Designing a nanobody against a TUDOR domain protein

A histidine flanked by serines sits in a loop of the hypervirulence associated protein TUDOR domain-containing protein, offering a binder both a ring to lean on and hydrogen-bonding groups. Here the binder is a nanobody. All structures and binding outcomes below are computed, not measured.

Target sequence: MAEQEFHTGDHVSWASHSGRAYGVVREKLTERTHVRGHAVNASPQEPQYRIRNDDSGRDVAHRPEVLRHEPQ

Starting nanobody: QVQLVESGGGLVQPGGSLRLSCAASGFTFSGAFLTWVRQAPGKGPEWIADIFGDRTWYRDDSTKGRFTISRDNAKNTLYLQMTSLKPEDTALYYCTATVFLGPDSDSGKDYRGPGTQVTVSS

Here is the predicted structure of the unmutated complex.
Amino acid sequence: MAEQEFHTGDHVSWASHSGRAYGVVREKLTERTHVRGHAVNASPQEPQYRIRNDDSGRDVAHRPEVLRHEPQ
Amino acid sequence: QVQLVESGGGLVQPGGSLRLSCAASGFTFSGAFLTWVRQAPGKGPEWIADIFGDRTWYRDDSTKGRFTISRDNAKNTLYLQMTSLKPEDTALYYCTATVFLGPDSDSGKDYRGPGTQVTVSS
């Protein structure tokens, strides 16, 4: 199954407790790493993205399937 | 162990109806953000509808007119009722869940199922 591609600087949105959250893609993750102290089990076959939340300034990691491109 | 397993796909004639199910286990279903996504051959994934708590969202008015997202928290199952199906609806349909790790976090872990094939053809 083809995955969505995101690039550094892309504006995106994702699900949060308060509705849609918005942010900017910082990095594609293709190996196990940590984001805000939480393990992220990314791989080349199942990549994730590190995103900076616009409101909180904090980084989160999400799979491409839950991200949506946002213009601007 | 988190699992999402879709079912209910198949071959259907144009104008027909199908109800897809996404059976979930290994997480608190009622607190998750759930989405139906489809992917046709040669295309990128296309989200269809979301459900979180009592709120639902649809990709557009055309989708809302033909598709209904719902869930049964007692059965840990997400549903997509599809009607007036068209050949353009042919795709692999899968569900995703974002499971929040704490009450105040706006981040969580994302999961998806392997999908169920829907083919609309005479």

Numbering is sequential along each chain, making that histidine target H17. Initially, binder F33, F52 and F100 gather around target A15 to H17, while binder D50 and R112 form salt bridges with target R68 and E65, respectively. Each step swaps residues in the template, the best nanobody so far.

Step 1. What does R55T/D104L/Y111E do across CDR2 and CDR3?

Prediction: The model finds binding less likely, so the template stays. The original residues only graze the target, at S18 and G19, H17, and R63 respectively. Such light contacts do not explain the loss, and the variant has no reliable pose.

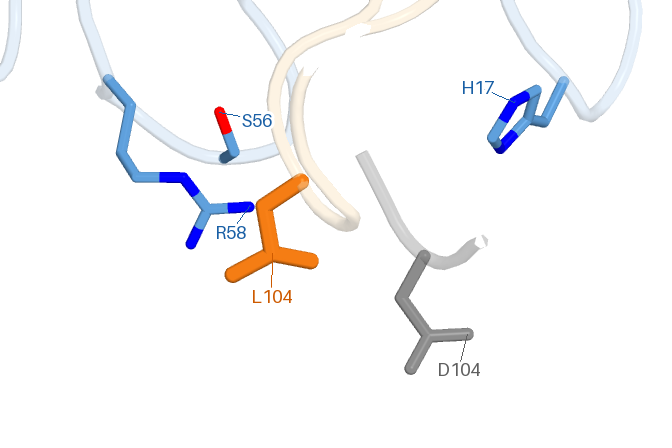
D104L overlaid on the earlier pose, with the old side chain gray, the new one orange and target H17, S56 and R58 blue. These views use one predicted model apiece and draw its polar contacts as dashes; the text counts only contacts that most of the models share.

Step 2. How does F100H/G102Y/D110I fare in CDR3?

Prediction: Binding is about as likely by the model, and the template stands. Binder H100 lets go of target A15 to H17, Y102 merely brushes target H17, and I110 keeps target V66 but loses hydrogen bonds to target H62 and R63. The pose shifts, and new contacts with target S16, G19 and R20 may compensate.

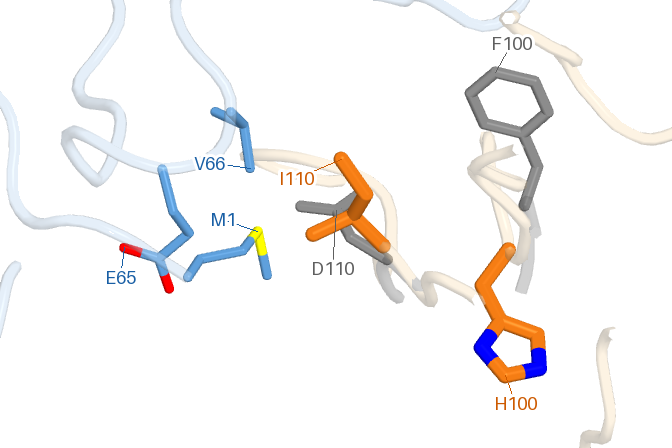
D110I and F100H with target M1, E65 and V66, the old binder overlaid on the new pose.

Step 3. What follows from F100Y alone?

Prediction: This variant is less likely to bind, by the model, and cannot be placed with confidence. Binder F100 lies against target A15, S16 and H17, where an added hydroxyl may lack room or a partner.

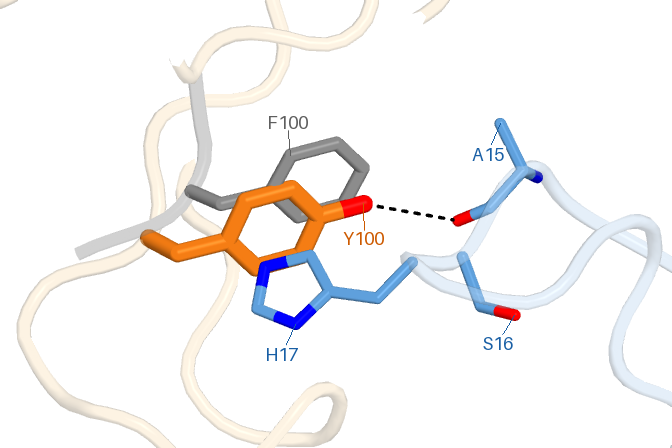
F100Y beside target A15, S16 and H17.

Step 4. And F100E?

Prediction: The modelled chance of binding falls, and no dependable pose emerges. Glutamate probably cannot replace the ring's broad contact with target A15 to H17, and burying its charge would be costly. The template keeps F100.

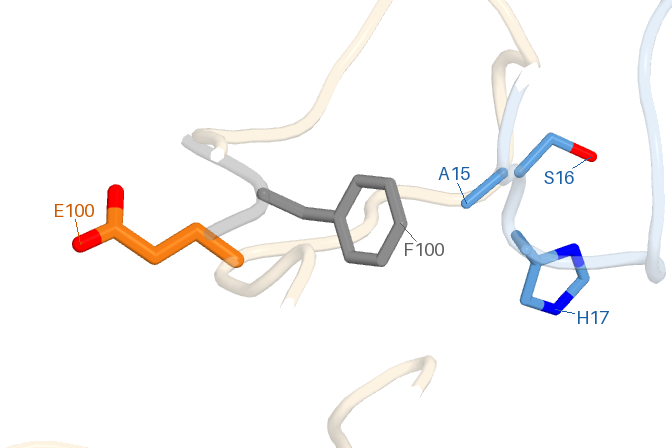
F100E beside target A15, S16 and H17.

Step 5. What comes of F33E/S105H/G108Q in CDR1 and CDR3?

Prediction: Binding becomes less likely in the model, with no settled pose. Binder F33 rests on target A15, while the other replaced residues only skim target H17, A61 and H62. Losing the ring is a plausible but unisolated cause.

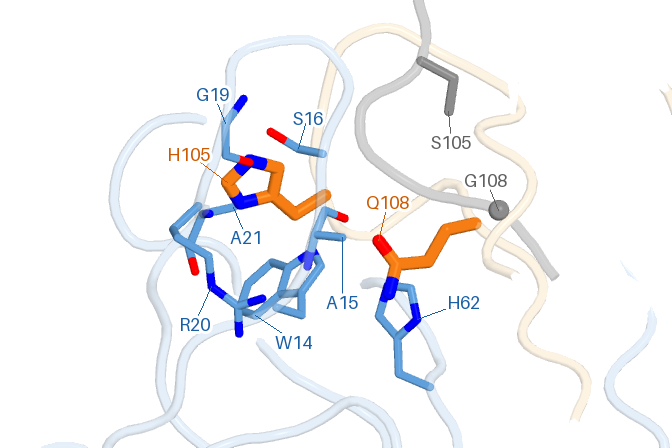
S105H and G108Q overlaid on the earlier pose, near target W14 to S16, G19 to A21 and H62.

Step 6. What does reversing a CDR3 charge with D106K do?

Prediction: By the model, it makes binding less likely. Binder D106 hydrogen-bonds to target N53. A longer, positive lysine may forfeit that bond and repel nearby target arginines, though there is no trustworthy pose to check.

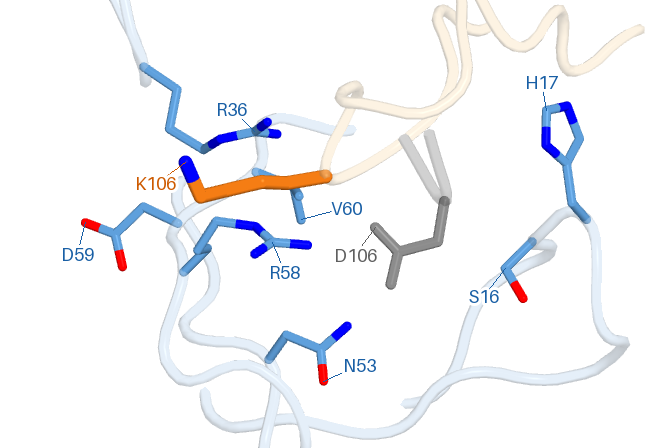
D106K overlaid on the earlier pose, near target R36, N53, R58 and V60.

Step 7. How does the neighbouring swap S107Y fare?

Prediction: The design is far more likely to bind, by the model, and becomes the template. Serine hardly reaches target R36, whereas tyrosine lies against target H38, V60 and H62 and hydrogen-bonds to the backbone of target A61. Filling this patch appears to outweigh lost framework contacts with target A2, Q4 and E65. Binder F33 and F52 also gain contacts along target S18 to R20.

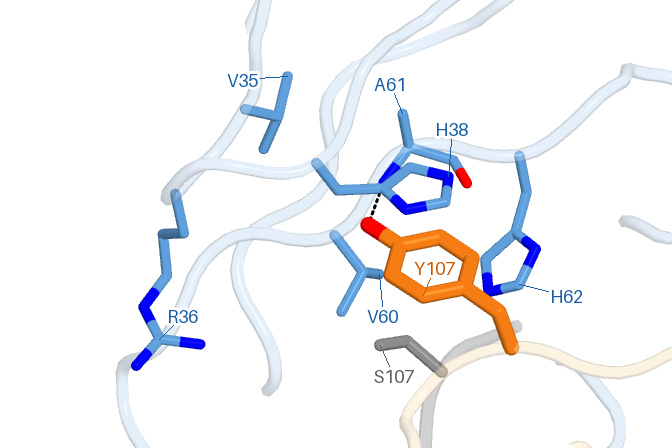
S107Y among target R36, H38, V60, A61 and H62.

Step 8. What happens with F100N/Y107N/D110I?

Prediction: The model rates binding much less likely and finds no firm pose. The swaps remove the rings facing target H17 and H38, along with binder D110's salt bridge to target R63. Any of these losses could contribute.

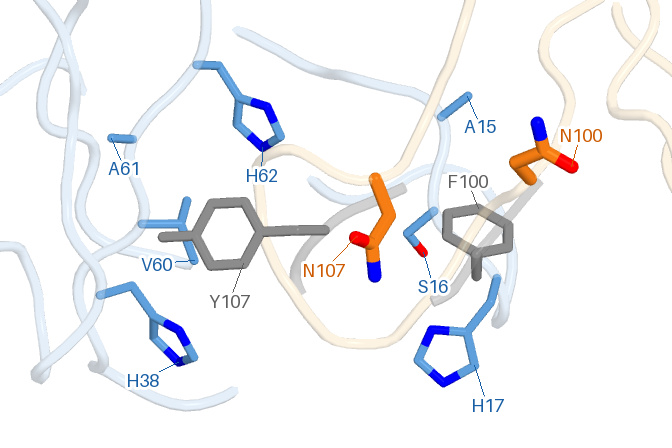
Y107N and F100N with target A15 to H17, H38 and V60 to H62.

Step 9. What about F100L/D104E/D106E, which preserves every charge?

Prediction: Binding is far less likely by the model, and the pose is uncertain. In the template, binder D106 pairs with target R58 and touches target V60, F100 covers target A15 to H17, and D104 grazes target H17. The result suggests that shape and reach matter as well as charge.

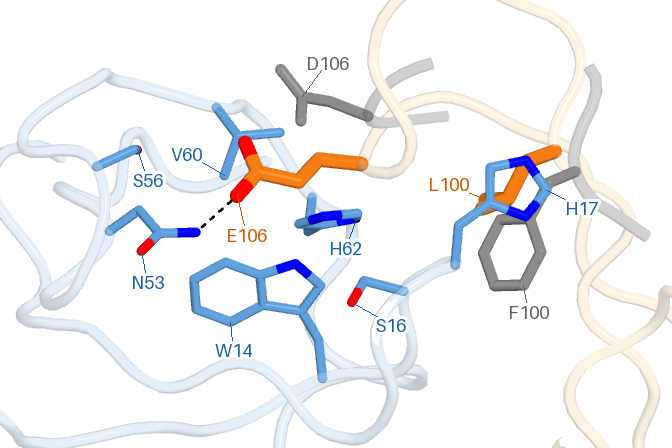
D106E and F100L with target W14, S16, H17, N53, V60 and H62.

Step 10. Where does D50L/D106G lead?

Prediction: The computed likelihood of binding drops sharply, leaving no reliable pose. Binder D50, in CDR2, forms salt bridges with target R20 and R68, as binder D106 does with target R58. Removing both acids probably leaves these arginines without partners.

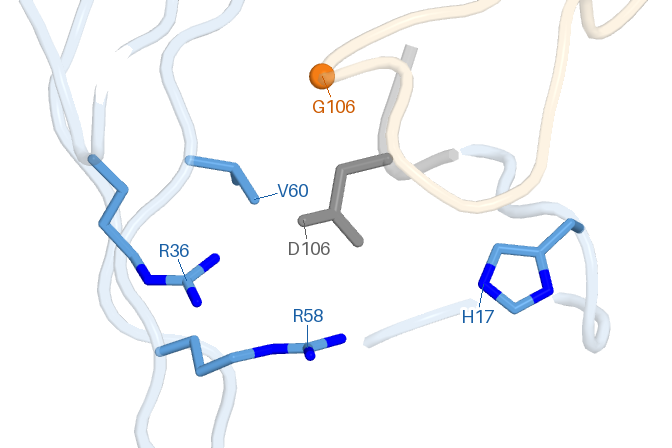
D106G overlaid on the earlier pose, near target H17, R36, R58 and V60.

Step 11. What is the effect of W57D in CDR2?

Prediction: This design is much less likely to bind, by the model, and its placement is unresolved. Binder W57 lies over target G19 and R20. Glycine leaves the backbone accessible to a flat ring, a fit that aspartate apparently cannot replace, even beside an arginine.

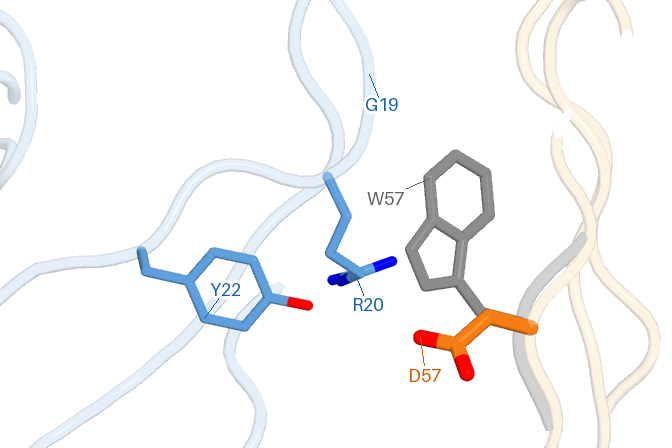
W57D overlaid on the earlier pose, near target G19, R20 and Y22.

Step 12. How does W57H/T98L compare with the template?

Prediction: The model judges it far less likely to bind and offers no convincing pose. Histidine may be too small to cover target G19 and R20, although enlarging binder T98, a CDR3 residue that brushes target A15, could also hurt.

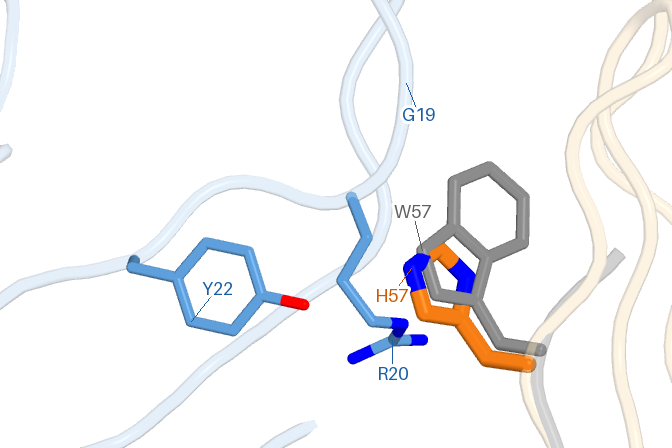
W57H beside target G19, R20 and Y22.

Step 13. What does Y107I change?

Prediction: Binding is less likely in the model, so the template keeps Y107. Isoleucine touches target R36 and H38 but gives up target V60, H62 and the backbone bond to target A61. Contacts along target S18 to R20 also recede. Hydrophobic bulk alone seems insufficient here.

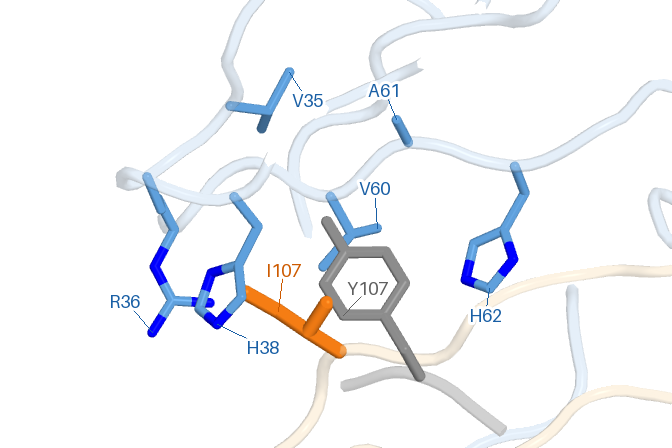
Y107I among target R36, H38, V60, A61 and H62.

Step 14. What results from F33Y/F52S in CDR1 and CDR2?

Prediction: The pair makes binding more likely, by the model, and enters the template. Binder Y33 keeps the ring's contacts and adds a hydrogen bond to target R20, while S52 largely withdraws from target H17 to G19. Elsewhere, binder D104 engages target R36 and H38, and binder S105 bonds backbone to backbone with target H17, though the salt bridge to target R63 goes. This step alone cannot divide the credit.

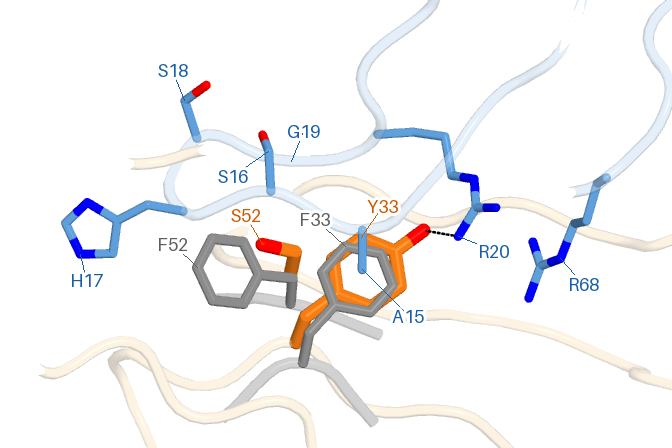
F33Y and F52S with target A15 to R20 and R68.

Step 15. What does G31D do in CDR1?

Prediction: The modelled chance of binding rises, and the swap is carried forward. Both glycine and aspartate only graze target H17, so the contacts do not explain the gain.

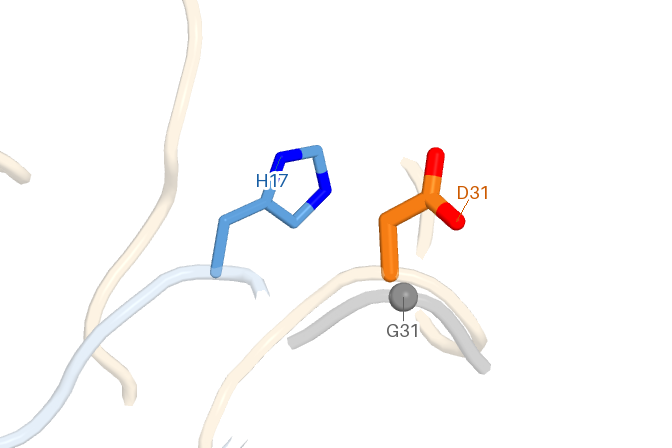
G31D near target H17.

Step 16. What happens when S52F restores the starting residue?

Prediction: By the model, binding becomes less likely, and the template keeps S52. The ring regains target H17, S18 and G19, and binder F100 gains target A15, but binder W57 loses target G19. The CDR2 rings may compete for this loop, so added contact need not help.

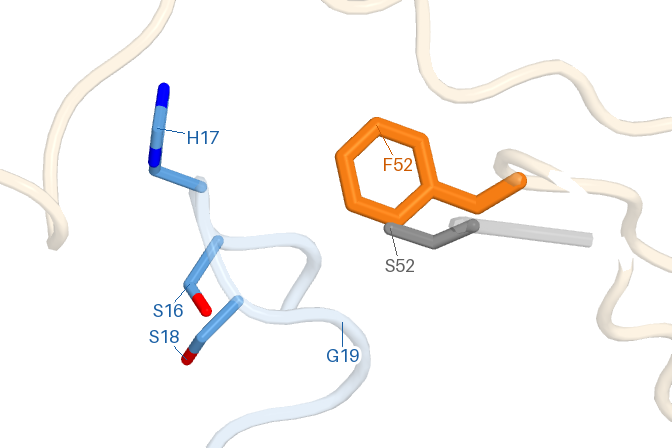
S52F beside target S16, H17, S18 and G19.

Step 17. How does R55K/V99G/Y107D fare?

Prediction: It is far less likely to bind by the model, with no credible pose. Binder R55 scarcely meets target S18 and binder V99 makes no lasting contact, which points to the ring lost from target H38, V60 and H62. Glycine could also loosen CDR3.

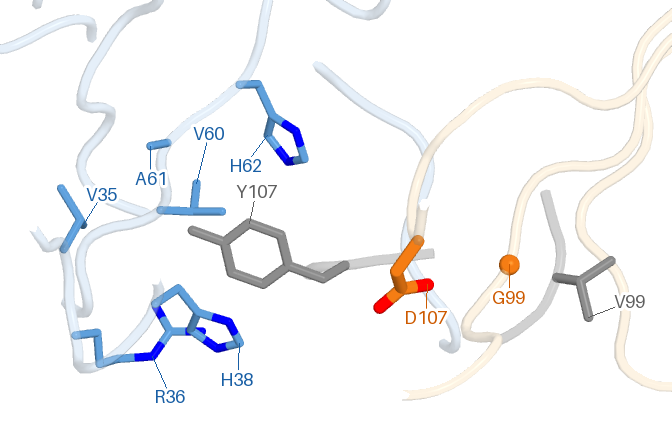
Y107D and V99G overlaid on the earlier pose, near target R36, H38, V60 and H62.

Step 18. What comes of S52F/Y107Q/K109L?

Prediction: The model finds binding more likely, making this the template. Binder Q107 lies against target R36, H38 and V60, trading tyrosine's bond to target A61 for hydrogen bonds to target H38 and the V35 backbone. Binder F52 meets target H17, while L109 has no persistent contact. Framework contacts with target A2 and Q4 return as several with target R20 fade. Since S52F alone is unfavorable, the gain probably depends on one or both CDR3 swaps.

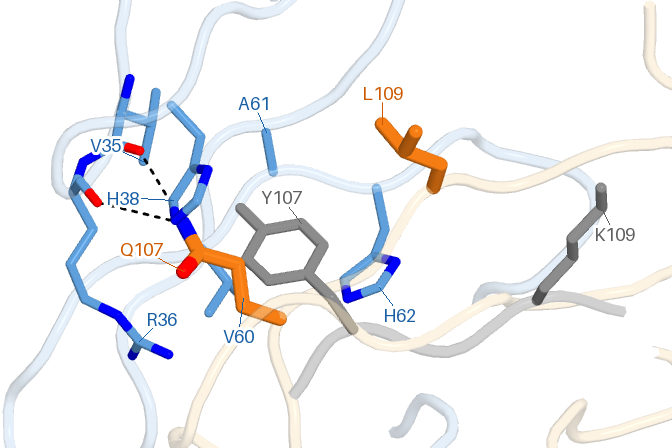
Y107Q and K109L with target V35, R36, H38 and V60 to H62.

Step 19. What does D50W/T98I/D104W do?

Prediction: Binding is much less likely, by the model, and no clear pose remains. Binder D50 can no longer pair with target R68, and a larger residue replaces binder T98 against target A15. Binder D104 has no steady contact to lose. The missing salt bridge is a reasonable suspect, but crowding is possible too.

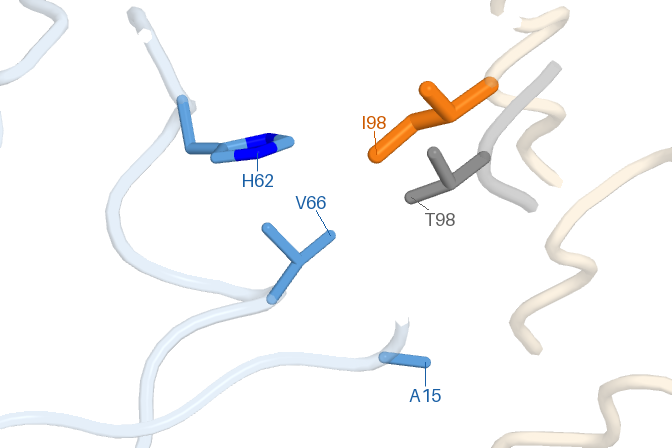
T98I near target A15, H62 and V66.

The best design comes from step 18 and is far more likely to bind than the start, by the model. It carries G31D/F33Y/S107Q/K109L, with position 52 back to phenylalanine.

Final nanobody: QVQLVESGGGLVQPGGSLRLSCAASGFTFSDAYLTWVRQAPGKGPEWIADIFGDRTWYRDDSTKGRFTISRDNAKNTLYLQMTSLKPEDTALYYCTATVFLGPDSDQGLDYRGPGTQVTVSS

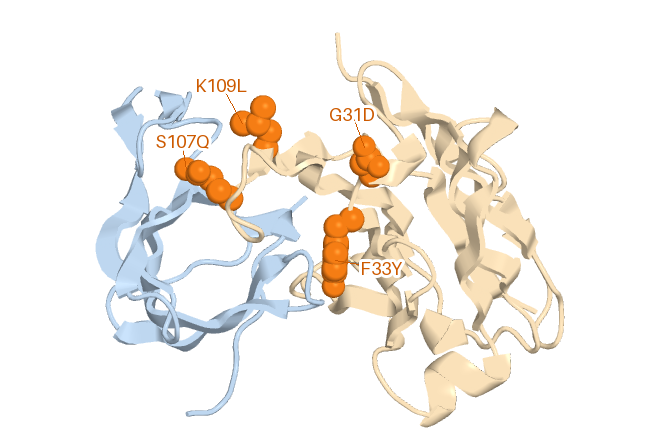
The final complex, with the target pale blue, the binder pale orange and side chains that differ from the start as orange spheres.

The predictions favor a binder that covers target A15 to R20 with rings: tyrosine at 33, tryptophan at 57 and phenylalanine at 100. At binder 107 they favor a side chain that both reaches target H38 and V60 and forms hydrogen bonds, as tyrosine does and glutamine does alongside F52 and L109. Aspartate at binder 31 is favored for unclear reasons, and binder 52 need not be aromatic.

Around this core, the favored design keeps binder D50 against target R68, D106 against target R36 and N53, D110 against target H62 and R63, and R112 against target E65. The predictions argue against reversing the charge at binder 106, putting acids in place of the rings at 57 or 100, adding a hydroxyl at 100, or relying on a purely hydrophobic side chain at 107.